The target is a DUF2461 domain-containing protein from Bacteroidales: MKEIIDFFTELAKHNEKTWFDAHKAEYKTVKAQFDAFALEFMKGVEEFDPRVQGLGVNDITYRIYRDLRFTLDKSPYKTWHGVYVCPKGKKSGMSGYYIHFEPATDTYFLCAGLYNPEKDVVKSIREEIMCNGDKVVEALSLCEDFQLPWDKALKKIPAGFSATDKYSDYYRLRSFEIYKPVKKRDVLKKDFLKNALADFRRTYEYNEILNRCYDYAND

The starting binder is a nanobody of 125 residues: DVQLVESGGGLVNPGGSLRLSCAASGRISSNYIMGWFRQAPGKEREFVVAIDPGGDTYDAVSLEGRFTISRDNAKNTVYLQINSLRPEDTAVYYCASAPGIFEFLISDGDAYAYWGQGTLVTVSS

The site on the target combines aromatic residues (Tyr62, Trp80, Tyr98, Tyr115) with charged ones (Lys78, Lys91, Glu118, Lys152). The nanobody engages it mainly through its CDR3 loop, with help from CDR1 and the framework. Numbering runs sequentially along each chain and follows no antibody scheme. All structures and binding outcomes here come from computation, and none from measurement.

What does Pro99Arg, in CDR3, do to the starting design? Predicted binding is improved, and this mutant becomes the running best. Proline rests against target Gly93, whereas arginine forms a salt bridge with target Glu118, hydrogen bonds to target Tyr214 and Asn218, and lies against that tyrosine. A long, positive side chain seems to suit this acidic and polar patch, outweighing a lost contact between binder Phe102 and target Tyr84.

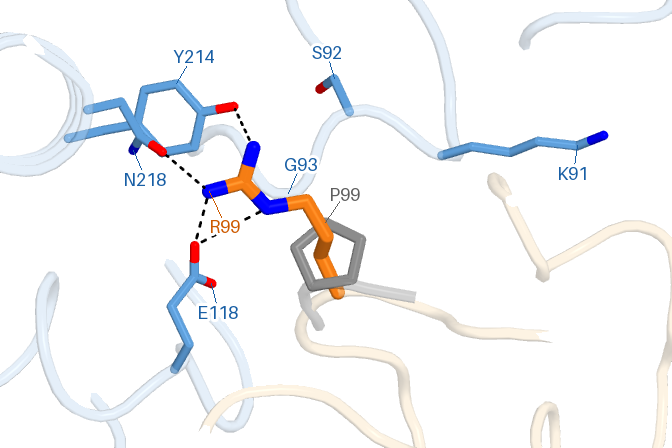
Pro99Arg is shown with the old side chain in gray, the new one in orange, and target residues including Gly93, Glu118, Tyr214 and Asn218 in blue. Each close-up shows one of several predicted models, with close polar atoms joined by dashes; the text follows the consensus of the predictions, so the two can differ.

How does Tyr112Leu, later in CDR3, fare? It ranks far worse than the running best. Tyr112 hydrogen bonds to target Lys91 through its backbone, which leucine could also do, yet the mutant cannot be placed reliably on the target. That contact does not explain the loss; perhaps the ring supports the loop's shape.

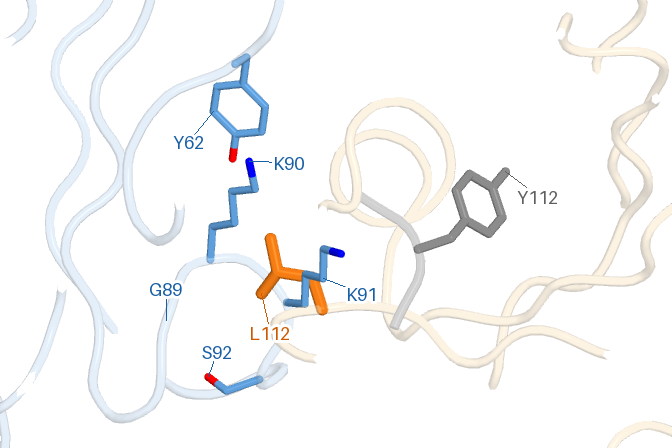
Tyr112Leu is overlaid on the earlier design's pose, near target Tyr62, Lys90 and Lys91.

What about Asp59Lys/Tyr112Glu? The pair is predicted to be severely damaging. Asp59, in CDR2, has no lasting target contact, and although a glutamate at 112 might seem a match for target Lys91, no dependable complex emerges. Losing the tyrosine may again matter, but the charge reversal at 59 could also contribute.

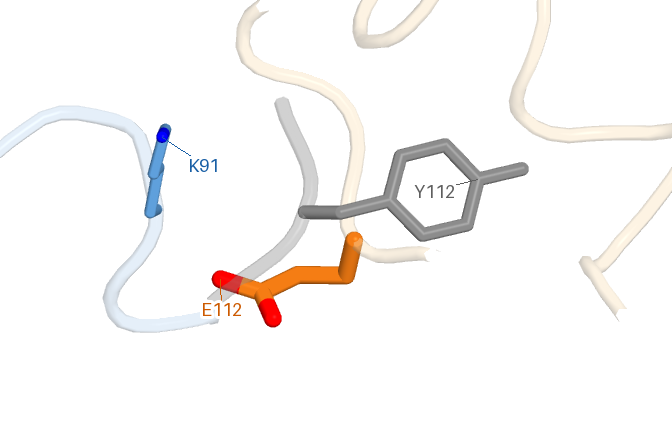
Tyr112Glu appears beside target Lys91.

What happens with Gly100Thr in CDR3? Predicted binding is sharply reduced. The glycine only grazes target residues Tyr115 through Glu118, and the mutant's position is uncertain. Threonine branches right next to the backbone, which may be awkward at this point in the loop.

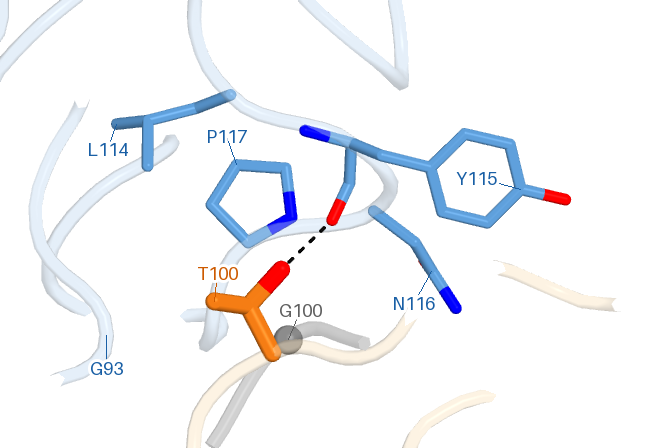
Gly100Thr is drawn with target Leu114, Tyr115, Asn116 and Pro117.

And Gly100Gln, at the same position? It is predicted to be tolerated, ranking about level with the running best, and is not carried forward. Glutamine hydrogen bonds to target Tyr84 and sits against target Leu114 and Tyr115. Other contacts appear too, including a hydrogen bond from binder Glu103 to target Tyr115. A flexible side chain with no branch near the backbone apparently fits, though the extra contacts bring no net gain.

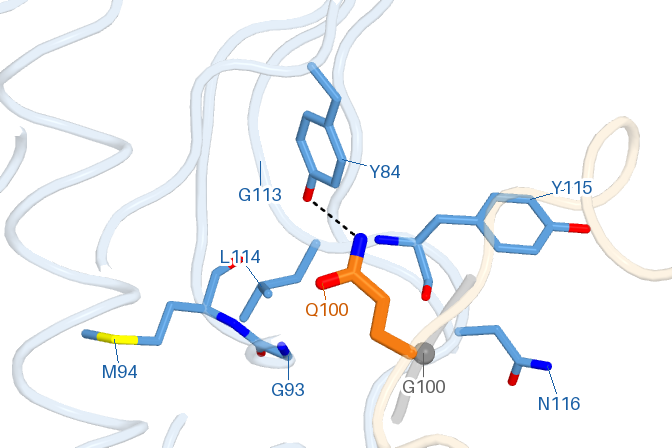
Gly100Gln is shown among target Tyr84, Leu114 and Tyr115.

What is the effect of Tyr58Asp in CDR2? Predicted binding is essentially unchanged, so the running best keeps Tyr58. The ring's contact with target Phe70 gives way to a salt bridge with target Arg69, while binder Arg38 now meets target Phe70. This looks like an even trade between two kinds of interaction.

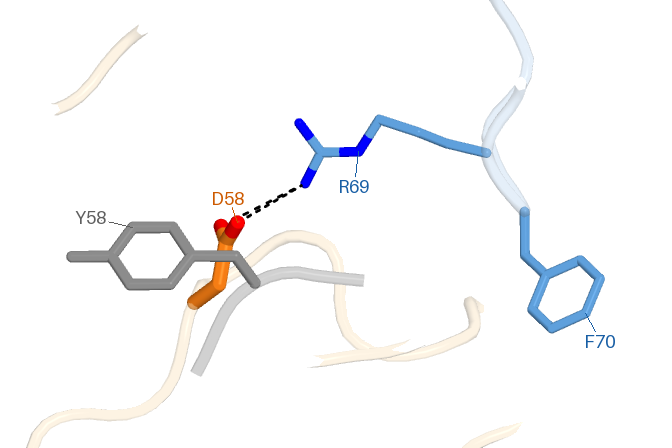
Tyr58Asp appears with target Arg69 and Phe70.

How does Asn31Lys/Ile101Trp, spanning CDR1 and CDR3, compare? This mutant is expected to be a much weaker binder. In the running best, Asn31 touches target Glu118 and hydrogen bonds to target Asp120, while Ile101 brushes target Tyr115 and Asn116. The mutant has no trustworthy bound structure, and either the loss of asparagine or the bulk of tryptophan could be responsible.

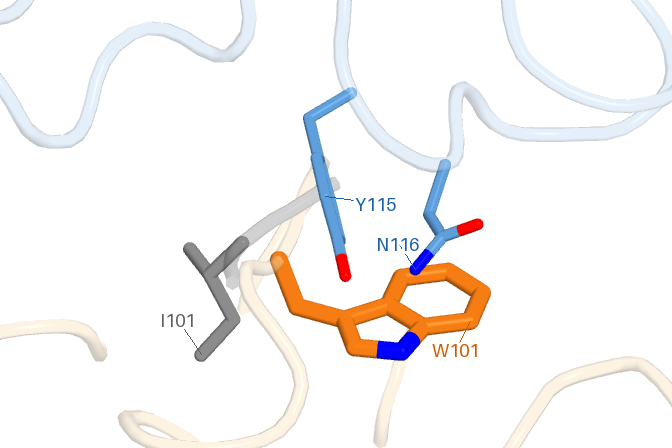
Ile101Trp is drawn next to target Tyr115 and Asn116.

What does Asn31Tyr do on its own? It is predicted to be very harmful. Asparagine's contacts with target Glu118 and Asp120 have no clear successors, because the mutant finds no settled position. This single edit suggests that a small hydrogen-bonding side chain suits the acidic patch better than a large ring.

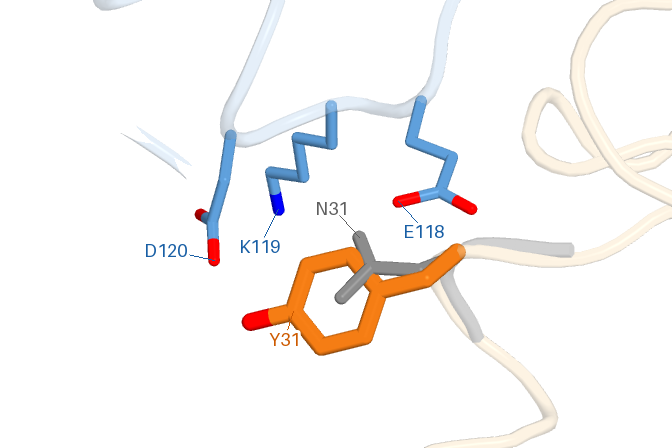
Asn31Tyr is shown with target Glu118, Lys119 and Asp120.

Where does Arg99Pro/Glu103Pro, both in CDR3, stand? It ranks far below the running best. The reversion removes the arginine that bonds to target Glu118, Tyr214 and Asn218, and the complex becomes uncertain. Glu103 holds no steady target contact in the running best, but proline there could distort the loop, so the two effects cannot be separated.

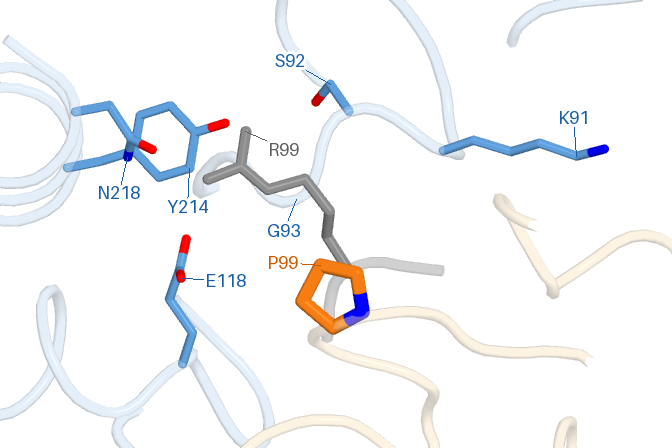
Arg99Pro appears with target Glu118, Tyr214 and Asn218.

What follows from Gly100Tyr? Predicted binding is greatly reduced. Glycine's light contact with target Tyr115 through Glu118 gives way to no convincing arrangement. Since glutamine is tolerated, the likely difficulty is shape: a rigid ring, like threonine's branch, may be unable to adapt to the space.

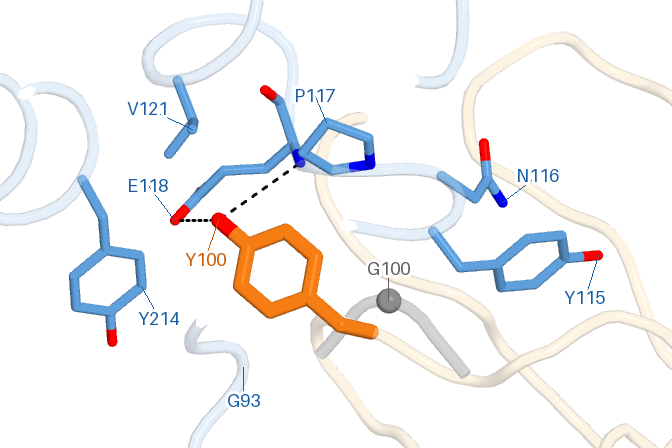
Gly100Tyr is drawn among target Tyr115, Pro117, Glu118 and Tyr214.

How does the CDR3 pair Arg99Phe/Ser107Ile perform? The mutant is expected to be a weaker binder. Phenylalanine leans on target Gly93 and Glu118 but cannot replace arginine's salt bridge and hydrogen bonds. Ile107 settles against target Leu68, which serine hardly reaches. Elsewhere, binder Phe37 and Phe47 gain contacts with target Asp67, while binder Asn31 loses its hydrogen bond to target Asp120. The polar losses plausibly outweigh the gains, though neither edit is tested alone.

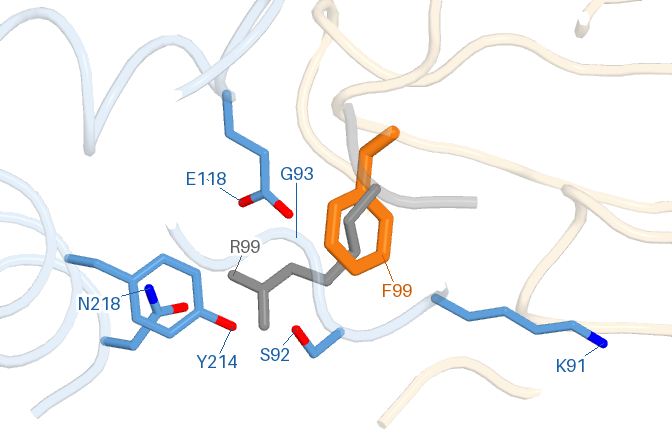
Arg99Phe is shown near target Gly93, Glu118, Tyr214 and Asn218.

What comes of Ser30Trp/Tyr32Trp in CDR1? Together they are predicted to be highly damaging. Ser30 skims target Lys119 and Tyr32 lies against target Glu118, whereas the tryptophans cannot be located with confidence. Two large rings may crowd this polar surface, although one could be enough.

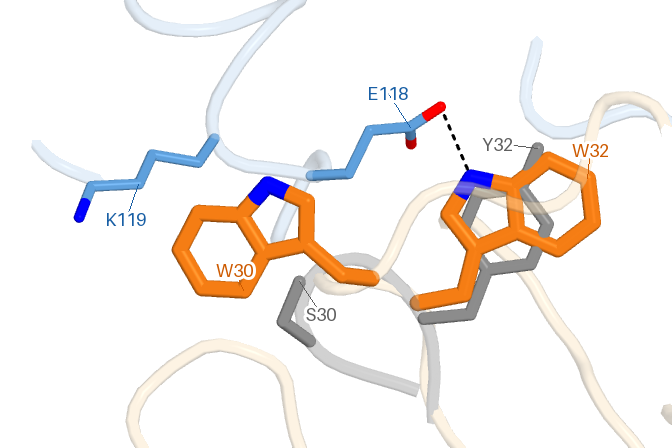
Ser30Trp/Tyr32Trp appears beside target Glu118 and Lys119.

What about Asn31Lys/Ala113Glu, in CDR1 and CDR3? It ranks much worse. The charges look complementary, since Asn31 contacts target Glu118 and Asp120 and Ala113 contacts target Lys91, yet no reliable binding mode results. Every mutant that replaces Asn31 fares badly, which points to that position without clearing Ala113Glu.

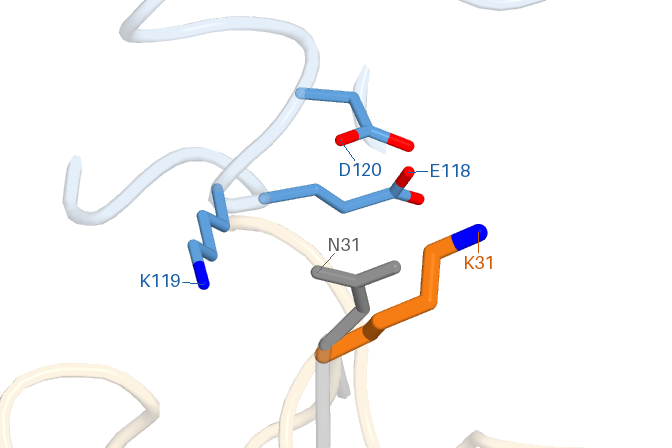
Asn31Lys is drawn with target Glu118, Lys119 and Asp120.

How does Leu105Pro, in the middle of CDR3, affect the design? Predicted binding is steeply reduced. Leucine nestles against target Tyr62 and Trp80, a natural match of nonpolar side chain and aromatic rings, and the mutant's placement is unresolved. Proline probably gives up that reach while also constraining the backbone.

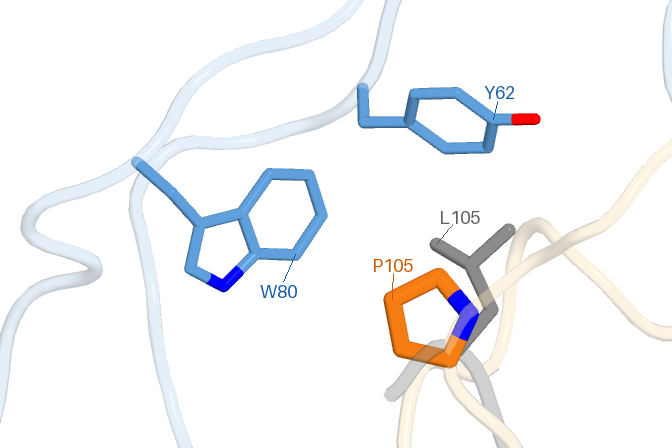
Leu105Pro is overlaid on the earlier design's pose, with target Tyr62 and Trp80.

What does Ile101Pro do? This edit is predicted to be strongly harmful. Isoleucine makes only glancing contact with target Tyr115 and Asn116, and the mutant yields no firm structure to compare, so contacts explain little. Proline lacks a backbone NH and restricts backbone angles, either of which could upset the loop.

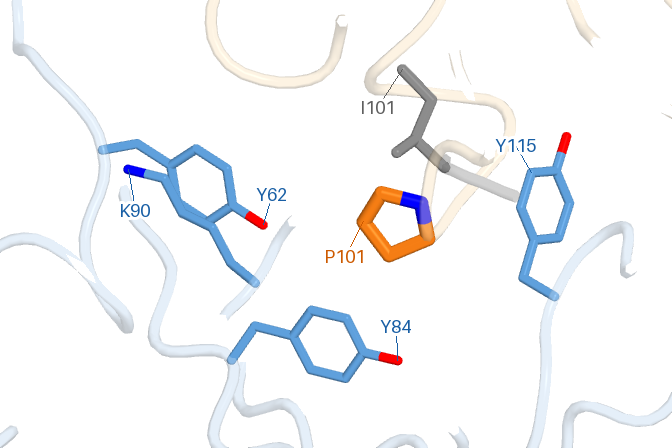
Ile101Pro is shown with target Tyr62, Tyr84, Lys90 and Tyr115.

How does Asp52Asn/Phe102Pro, in CDR2 and CDR3, turn out? It is predicted to be advantageous, and both edits join Pro99Arg in the running best. Asp52 has no stable target contact, while Asn52 just reaches target Asn116. Pro102 keeps phenylalanine's contact with target Tyr115 but gives up target Tyr98 and Cys111. Salt bridges form from binder Asp56 to target Arg174 and from binder Glu103 to target Lys152, the latter also present in the starting design. Proline may set a favorable bend, or removing a charge may help CDR2 settle, but neither edit can be credited alone.

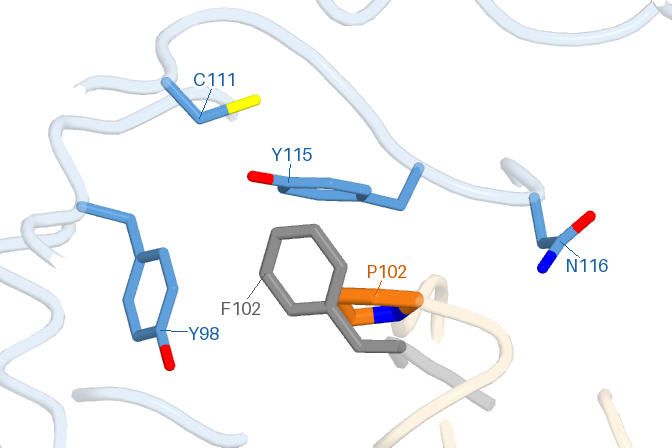
Phe102Pro appears among target Tyr98, Cys111, Tyr115 and Asn116.

What is the effect of Ile101Val on this running best? The mutant is expected to be a stronger binder, and the edit is kept. By now the backbone of Ile101 hydrogen bonds to the backbone of target Tyr115 and to target Asn116, and valine does the same. The contacts therefore do not explain the gain; the smaller branched side chain may simply fit more easily.

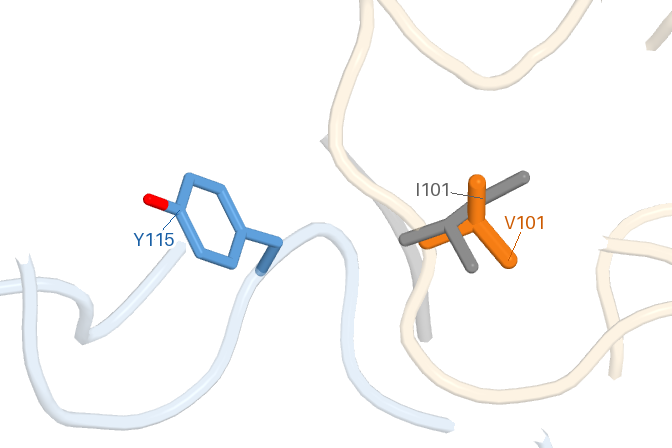
Ile101Val is drawn beside target Tyr115.

The best design overall carries Asp52Asn/Pro99Arg/Ile101Val/Phe102Pro and ranks far better than the start, with an interface predicted at moderate confidence. Its sequence is: DVQLVESGGGLVNPGGSLRLSCAASGRISSNYIMGWFRQAPGKEREFVVAINPGGDTYDAVSLEGRFTISRDNAKNTVYLQINSLRPEDTAVYYCASARGVPEFLISDGDAYAYWGQGTLVTVSS

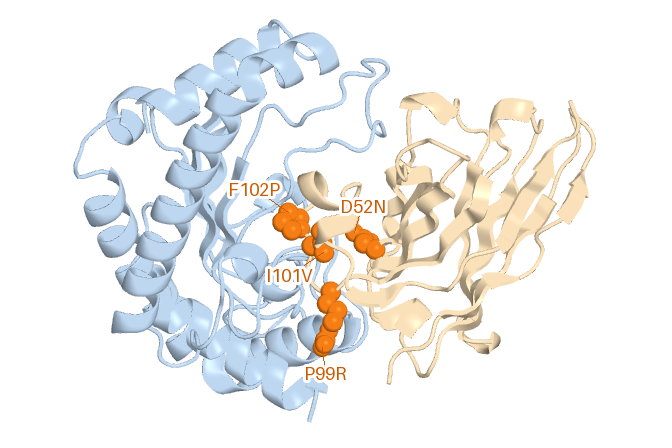
The whole final complex shows the target in pale blue, the binder in pale orange, and the side chains that differ from the start as orange spheres.

Against this target, the predictions favor a CDR3 that combines polar anchors with nonpolar cover for the aromatic residues. Binder position 99 is best served by arginine, which reaches target Glu118, Tyr214 and Asn218. Valine is preferred at 101, where the backbone bonds to target Tyr115 and Asn116. Proline at 102 is favored together with asparagine at 52, which hydrogen bonds to target Asn116 in the final model. Binder Leu105 covers target Tyr62 and Trp80, and binder Phe104, never edited, covers target Tyr98, His100 and Phe109. The binder's acidic Asp56, Glu103 and Asp108 pair with target Arg174, Lys152 and Lys78, respectively, although their individual value is untested. The predictions also favor keeping the binder's Tyr112 and its compact Asn31, which bonds to target Lys119 and Asp120.

They disfavor added bulk around binder positions 30 to 32, threonine or tyrosine at 100, and proline at 101 or 105. Proline has to be judged position by position, and neither extra contacts nor apparently matching charges are enough to ensure better predicted binding.